Side-chain substitutions in a minibinder against a YolD-like protein

The target was a YolD-like protein from Oceanobacillus.

Target sequence: MNIGVQEERNTKEKTMLNERQRKQNCFQLIIAHKDNLLIEVKCYQDCHVHHIKGYIDSINYQDEHIAIVDKLGQKDFTIIKFNDVMDVFIL

Starting binder sequence: MSKEEREFRQILRDFPKDYVDVMMDTVEKEDPGDKKGILSKVNKKMTKKAKKTLKKYKSKKFRKEFKRMFKRMQSAEPEKVSIWIEEKESRLAQ

Here is the predicted structure of the unmutated complex.
Amino acid sequence: MNIGVQEERNTKEKTMLNERQRKQNCFQLIIAHKDNLLIEVKCYQDCHVHHIKGYIDSINYQDEHIAIVDKLGQKDFTIIKFNDVMDVFIL
Amino acid sequence: MSKEEREFRQILRDFPKDYVDVMMDTVEKEDPGDKKGILSKVNKKMTKKAKKTLKKYKSKKFRKEFKRMFKRMQSAEPEKVSIWIEEKESRLAQ
Repeated sequence: MNIGVQEERNTKEKTMLNERQRKQNCFQLIIAHKDNLLIEVKCYQDCHVHHIKGYIDSINYQDEHIAIVDKLGQKDFTIIKFNDVMDVFIL
Repeated sequence: MSKEEREFRQILRDFPKDYVDVMMDTVEKEDPGDKKGILSKVNKKMTKKAKKTLKKYKSKKFRKEFKRMFKRMQSAEPEKVSIWIEEKESRLAQ
């Protein structure tokens, strides 16, 4: 999995991820998706840091994004690109 | 919230990350062809760490939640290590 490969960032922020943090995030996302765990994702979007809490609906490796929903089974999801993920916390 | 509860919540957030760190470190140090050995070493290291943590905290609630989290990490470990080994081998082939 290739989270963060396009972190040619954006970058005023000092939000660079090293490869280690990227792999850490990858494993957390895979675990949380597999076991339907509640997570909090810290991400960088639109020049701002956001914290998005929810469950992973899907991980799309070709388009390199995740979809997060507030409750399992909902169709109203938020798309977060892998490159925008800064940190993941299993809750 | 009590100081102990705050500390216990922090441990539950941090231990999965430490588990993943140990997986990554072990894959980097060991022979990528020895997947079984890598998994065994990760499991041994993290079991030892889990035992130390459980010795420090006597709360029934914390111990139950911690053991549940640890079991989830153990059940997910083999698939994640395999993915990581393949990525390391791809880097070395470059």

All structures and binding effects here were predicted, not measured, and could be mistaken.

The K17T variant was predicted to bind far worse than the starting design. In the binder's first helix, K17 had lain against target Q24 and F89, with a backbone hydrogen bond to Q24 and a salt bridge to D87. The variant could not be placed reliably; threonine probably lacked the reach to replace lysine.

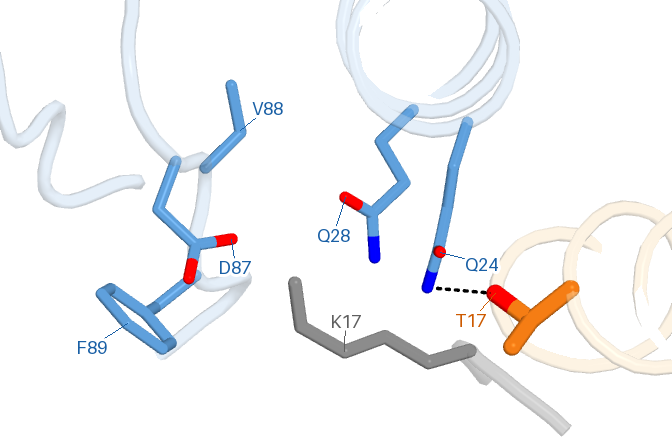
K17T near target Q24, D87 and F89, with the old side chain gray, the new one orange and target residues blue. Dashes in these pictures mark polar contacts in a single prediction; a bond that most other predictions lack is treated as absent in the text.

With K17N and R72V in place, modelled binding was far weaker than for the current lead, still the starting design. Both long, positive side chains were gone, including the one in helix 3 that had touched target L37. No dependable complex emerged, and the two effects could not be separated.

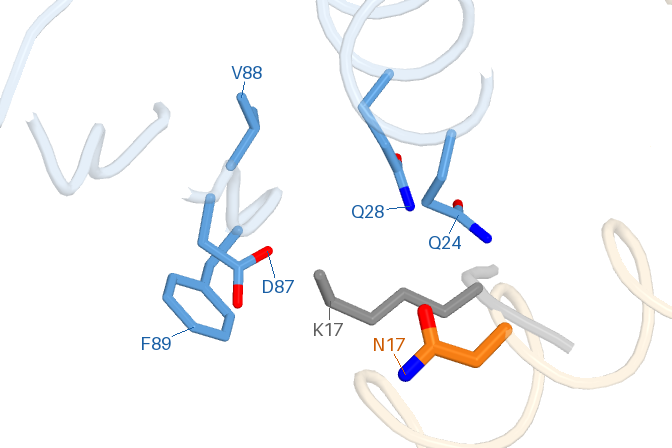
K17N overlaid on the earlier pose, near target Q24, D87 and F89.

Predicted affinity after P16N stood far below that of the current lead. Binder P16, in helix 1, had only grazed target Q24 and Q28, and the variant's placement was uncertain, so the contacts did not explain the loss.

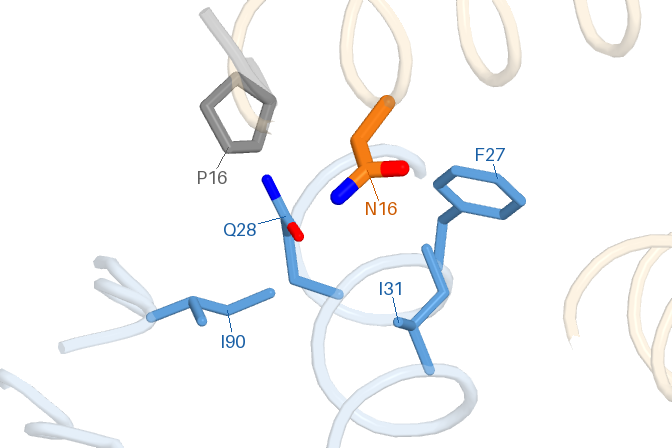
P16N near target F27, Q28 and I31.

With M24E, computed affinity fell sharply. The helix 1 methionine had rested against target R20 and K23. Glutamate might have seemed suited to these positive neighbors, but no convincing arrangement formed, suggesting that opposite charge alone was not enough.

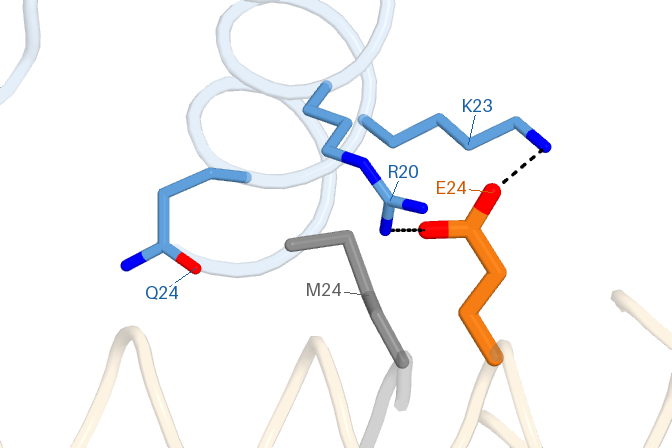
M24E beside target R20, K23 and Q24.

The D21T form performed far worse in the prediction than the current lead. Binder D21, in helix 1, had made a salt bridge and a backbone hydrogen bond with target R20, and a hydrogen bond with Q24. The variant found no clear binding position, perhaps because neutral threonine could not sustain this network.

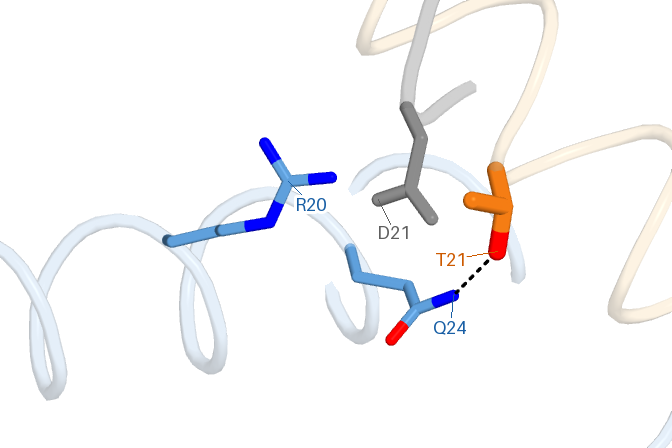
D21T beside target R20 and Q24.

D25T and I83N, placed together in the current lead, shifted predicted binding very unfavorably. The first removed the helix 1 charge paired with target R20; the second put a polar group where helix 3 had brushed target I30. With the resulting geometry uncertain, either could have been responsible.

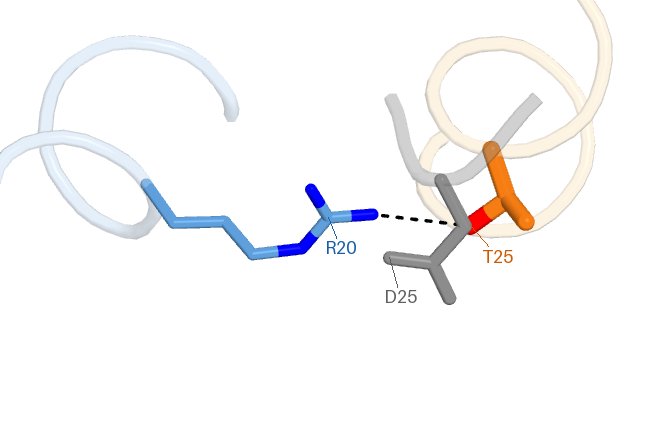
D25T beside target R20.

The variant with I83F and W84Y was predicted to bind far worse than the current lead. In helix 3, I83 had hardly met target I30, whereas W84 had leaned on target K23 and F27. Added bulk at 83 or a smaller ring at 84 may have spoiled the fit, but no reliable structure showed which.

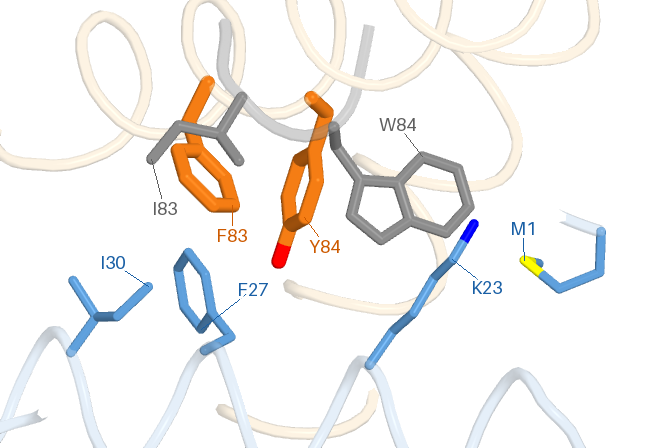
I83F and W84Y near target K23, F27 and I30.

With D21Y in place, the target was engaged far more weakly in the model than by the current lead, and in no settled orientation. Tyrosine, like threonine, lacked the negative charge that had paired with target R20. Similar losses with such differently sized residues pointed to a need for the carboxylate.

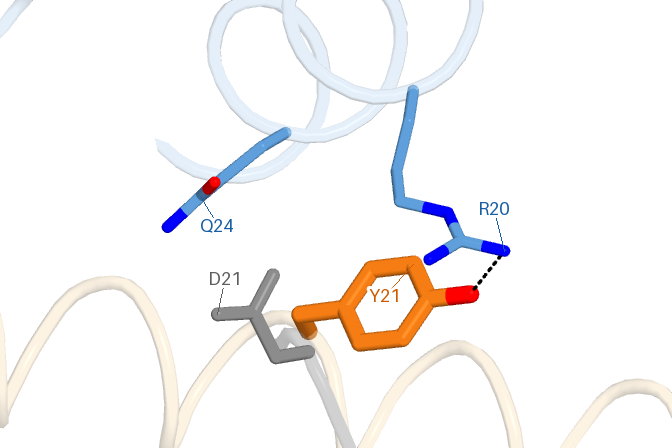
D21Y beside target R20 and Q24.

Expected affinity after D21H and W84L lay far below that of the current lead. The binder gave up both the carboxylate facing target R20 and the broad ring against target K23 and F27, and its placement became doubtful. This matched the earlier results at position 21, but left leucine's own effect unknown.

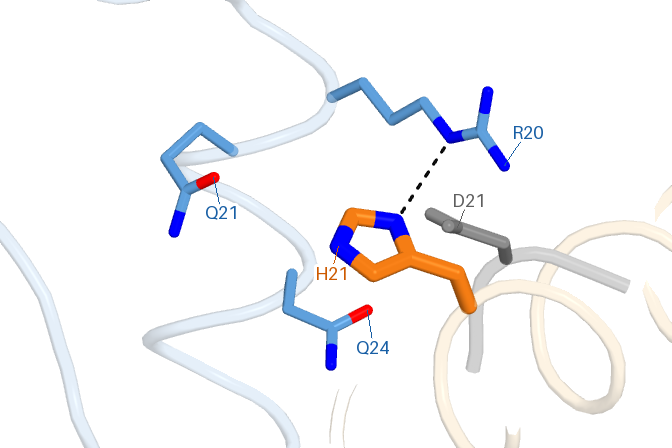
D21H near target R20, Q21 and Q24.

With K17Y, predicted affinity dropped steeply, and no well-defined complex remained. A large aromatic residue thus did not substitute for lysine beside target Q24, D87 and F89 either. Taken with threonine and asparagine, it suggested that the site preferred a long, flexible, positive side chain.

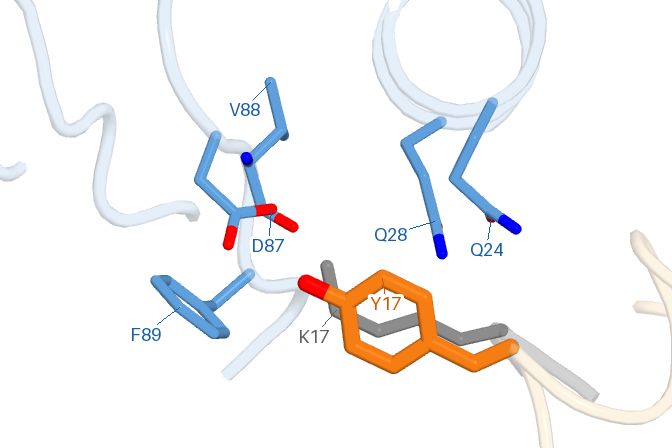
K17Y overlaid on the earlier pose, near target Q24, D87 and F89.

The S90A form performed far better in the prediction than the current lead, and replaced it. Neither residue at this helix 3 position made lasting contact with the target, so the effect was presumably indirect, perhaps through alanine's greater preference for helices. The binder shifted: its R13 gained a backbone hydrogen bond to target Q28, its K17 also met Q28, and its Y19 settled against target F27. In exchange, binder K17 left target F89, binder R72 left target L37, and binder D21 lost its backbone hydrogen bond to target R20.

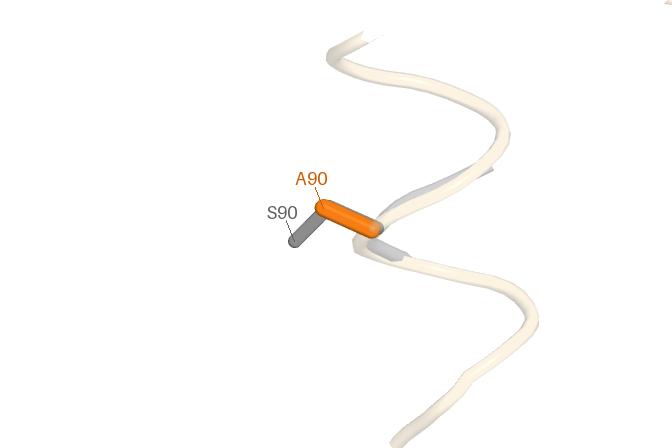
S90A with the old binder overlaid on the new pose and no target residue near enough to draw.

Y19R, introduced into the current lead carrying S90A, greatly weakened modelled binding. The helix 1 tyrosine had lain against target F27, and the variant could not be positioned with confidence. A charged, flexible arginine was probably a poor partner for that nonpolar ring.

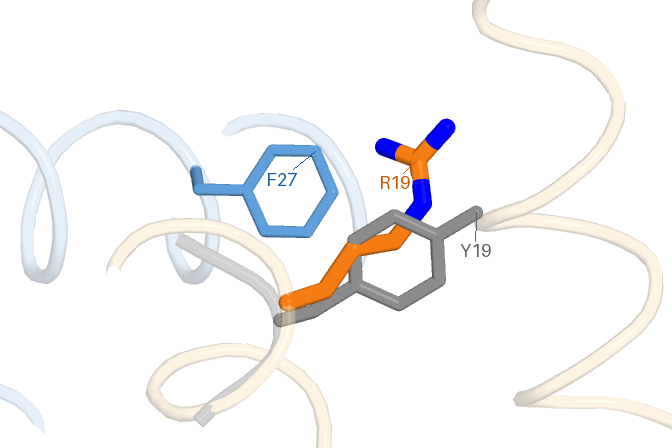
Y19R overlaid on the earlier pose, beside target F27.

The variant with P16M and K80F was predicted to bind better than the current lead, and both substitutions were carried forward. Binder M16 rested on target Q28, which proline had only skimmed. In helix 3, K80 had contacted target F27, whereas F80 spread across K23, C26, F27 and I30. The ring plausibly suited this largely nonpolar patch, although neither substitution was tested alone.

The binder also moved again. Its R13 traded the backbone hydrogen bond to target Q28 for a salt bridge with D87 and a hydrogen bond to the V88 backbone. Binder K17 released target Q28 and D87, while binder R72 returned to target L37.

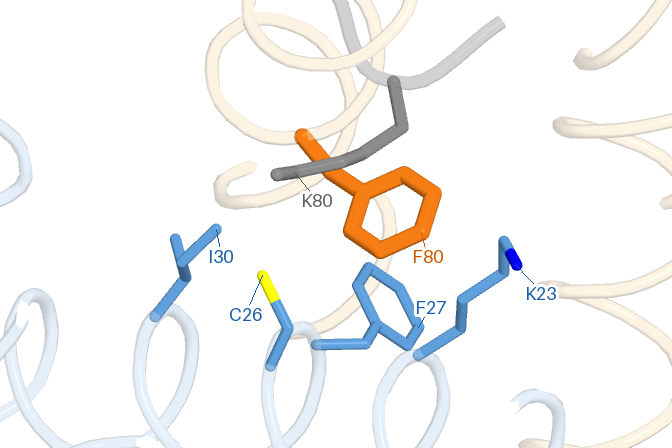
K80F among target K23, C26, F27 and I30.

With S75W in place, computed binding was far poorer than for the current lead. The helix 3 serine had scarcely reached target K34. Tryptophan may have been too bulky there, though no trustworthy structure was available to confirm crowding.

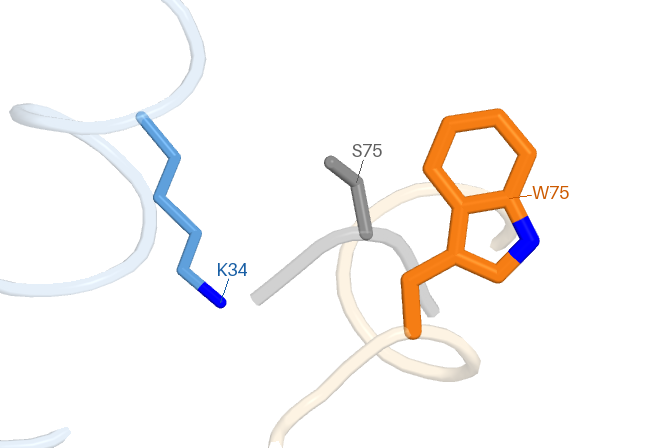
S75W beside target K34.

Predicted affinity after M73Y stood roughly level with that of the current lead, which was retained. In helix 3, tyrosine kept methionine's contact with target F27 and added I31, while binder E79 stopped packing against target K34. The gain and loss may have cancelled.

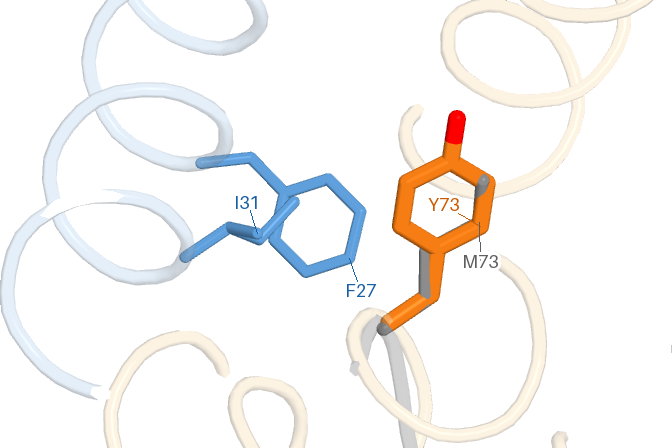
M73Y beside target F27 and I31.

With M24D, expected affinity stayed about where it was, and methionine was kept. Aspartate preserved the packing against target K23 and added a salt bridge to it, whose benefit may have been offset by the cost of shedding water. The earlier glutamate differed in both length and surrounding design, so the contrast could not be assigned to either.

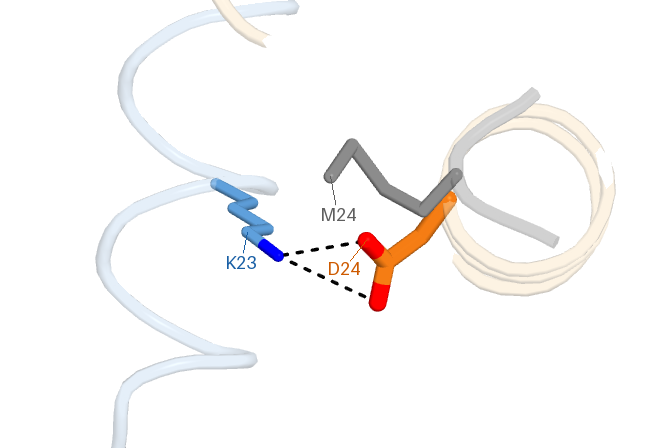
M24D beside target K23.

The form carrying M73Y and W84P performed far worse in the model than the current lead, with no credible placement. Since M73Y alone had been tolerated, W84P was the likely cause. Proline removed the ring lying against target K23 and, lacking a backbone amide hydrogen, probably disrupted helix 3.

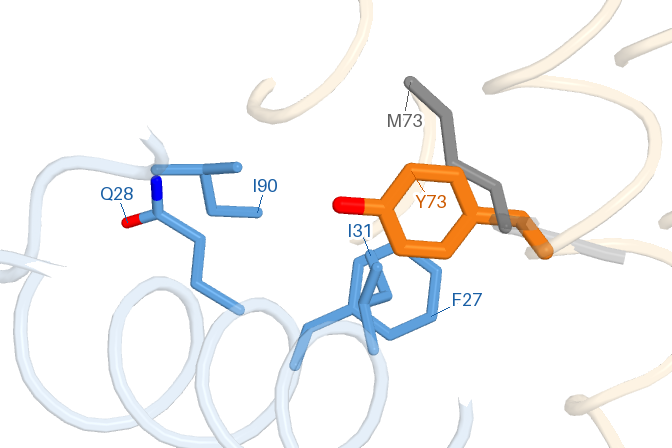
M73Y overlaid on the earlier pose, near target F27, Q28 and I31.

Y19F and F80H, placed in the current lead, shifted predicted binding unfavorably and were not kept. Binder F19 still met target F27, but H80 held only target F27 and I30, losing K23 and C26. Nearby, binder A76 and E79 parted from target I30, and E79 stopped packing against target K34. New contacts from binder M16 to target I90, and from binder D21 to target R20 and Q24, did not make up the difference. The smaller, more polar histidine seemed the likelier cause, but was not tested alone.

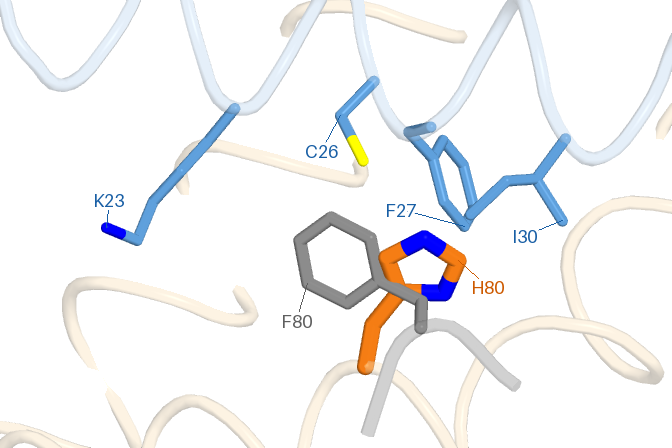
F80H among target K23, C26, F27 and I30.

The best design overall carried P16M, K80F and S90A, and was predicted to bind far better than the starting design, with a confidently modelled interface.

Final binder sequence: MSKEEREFRQILRDFMKDYVDVMMDTVEKEDPGDKKGILSKVNKKMTKKAKKTLKKYKSKKFRKEFKRMFKRMQSAEPEFVSIWIEEKEARLAQ

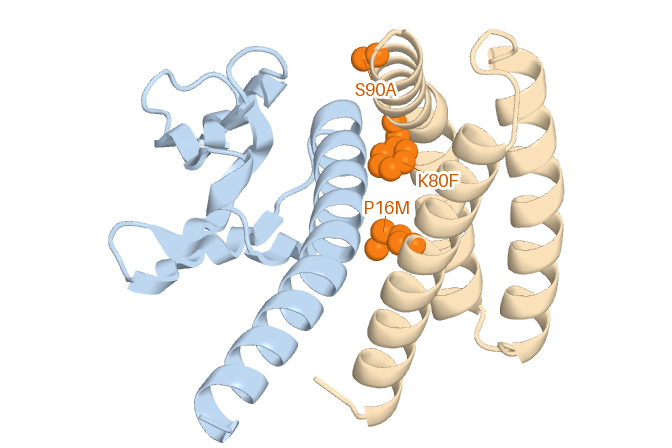
The final complex, with the target pale blue, the binder pale orange and side chains that differ from the start as orange spheres.

The predictions favored a binder that covered the target helix around F27, I30 and I31 with nonpolar and aromatic side chains. Binder Y19, V20 and M23 in helix 1 and M73, A76 and F80 in helix 3 surrounded target F27, while binder M24 and W84 lay against target K23. Phenylalanine at 80 was favored together with methionine at 16, as was alanine at 90, away from direct contact.

Around this core, the predictions favored lysine at binder position 17, beside target Q24, and aspartate at 21, although both were tested only in the starting design. Salt bridges from binder R13 to target D87 and from binder E79 to target K34 flanked the final interface. The predictions argued against neutral replacements at 17 or 21, asparagine at 16, arginine at 19, glutamate at 24 and tryptophan at 75, and probably against histidine at 80 and proline at 84.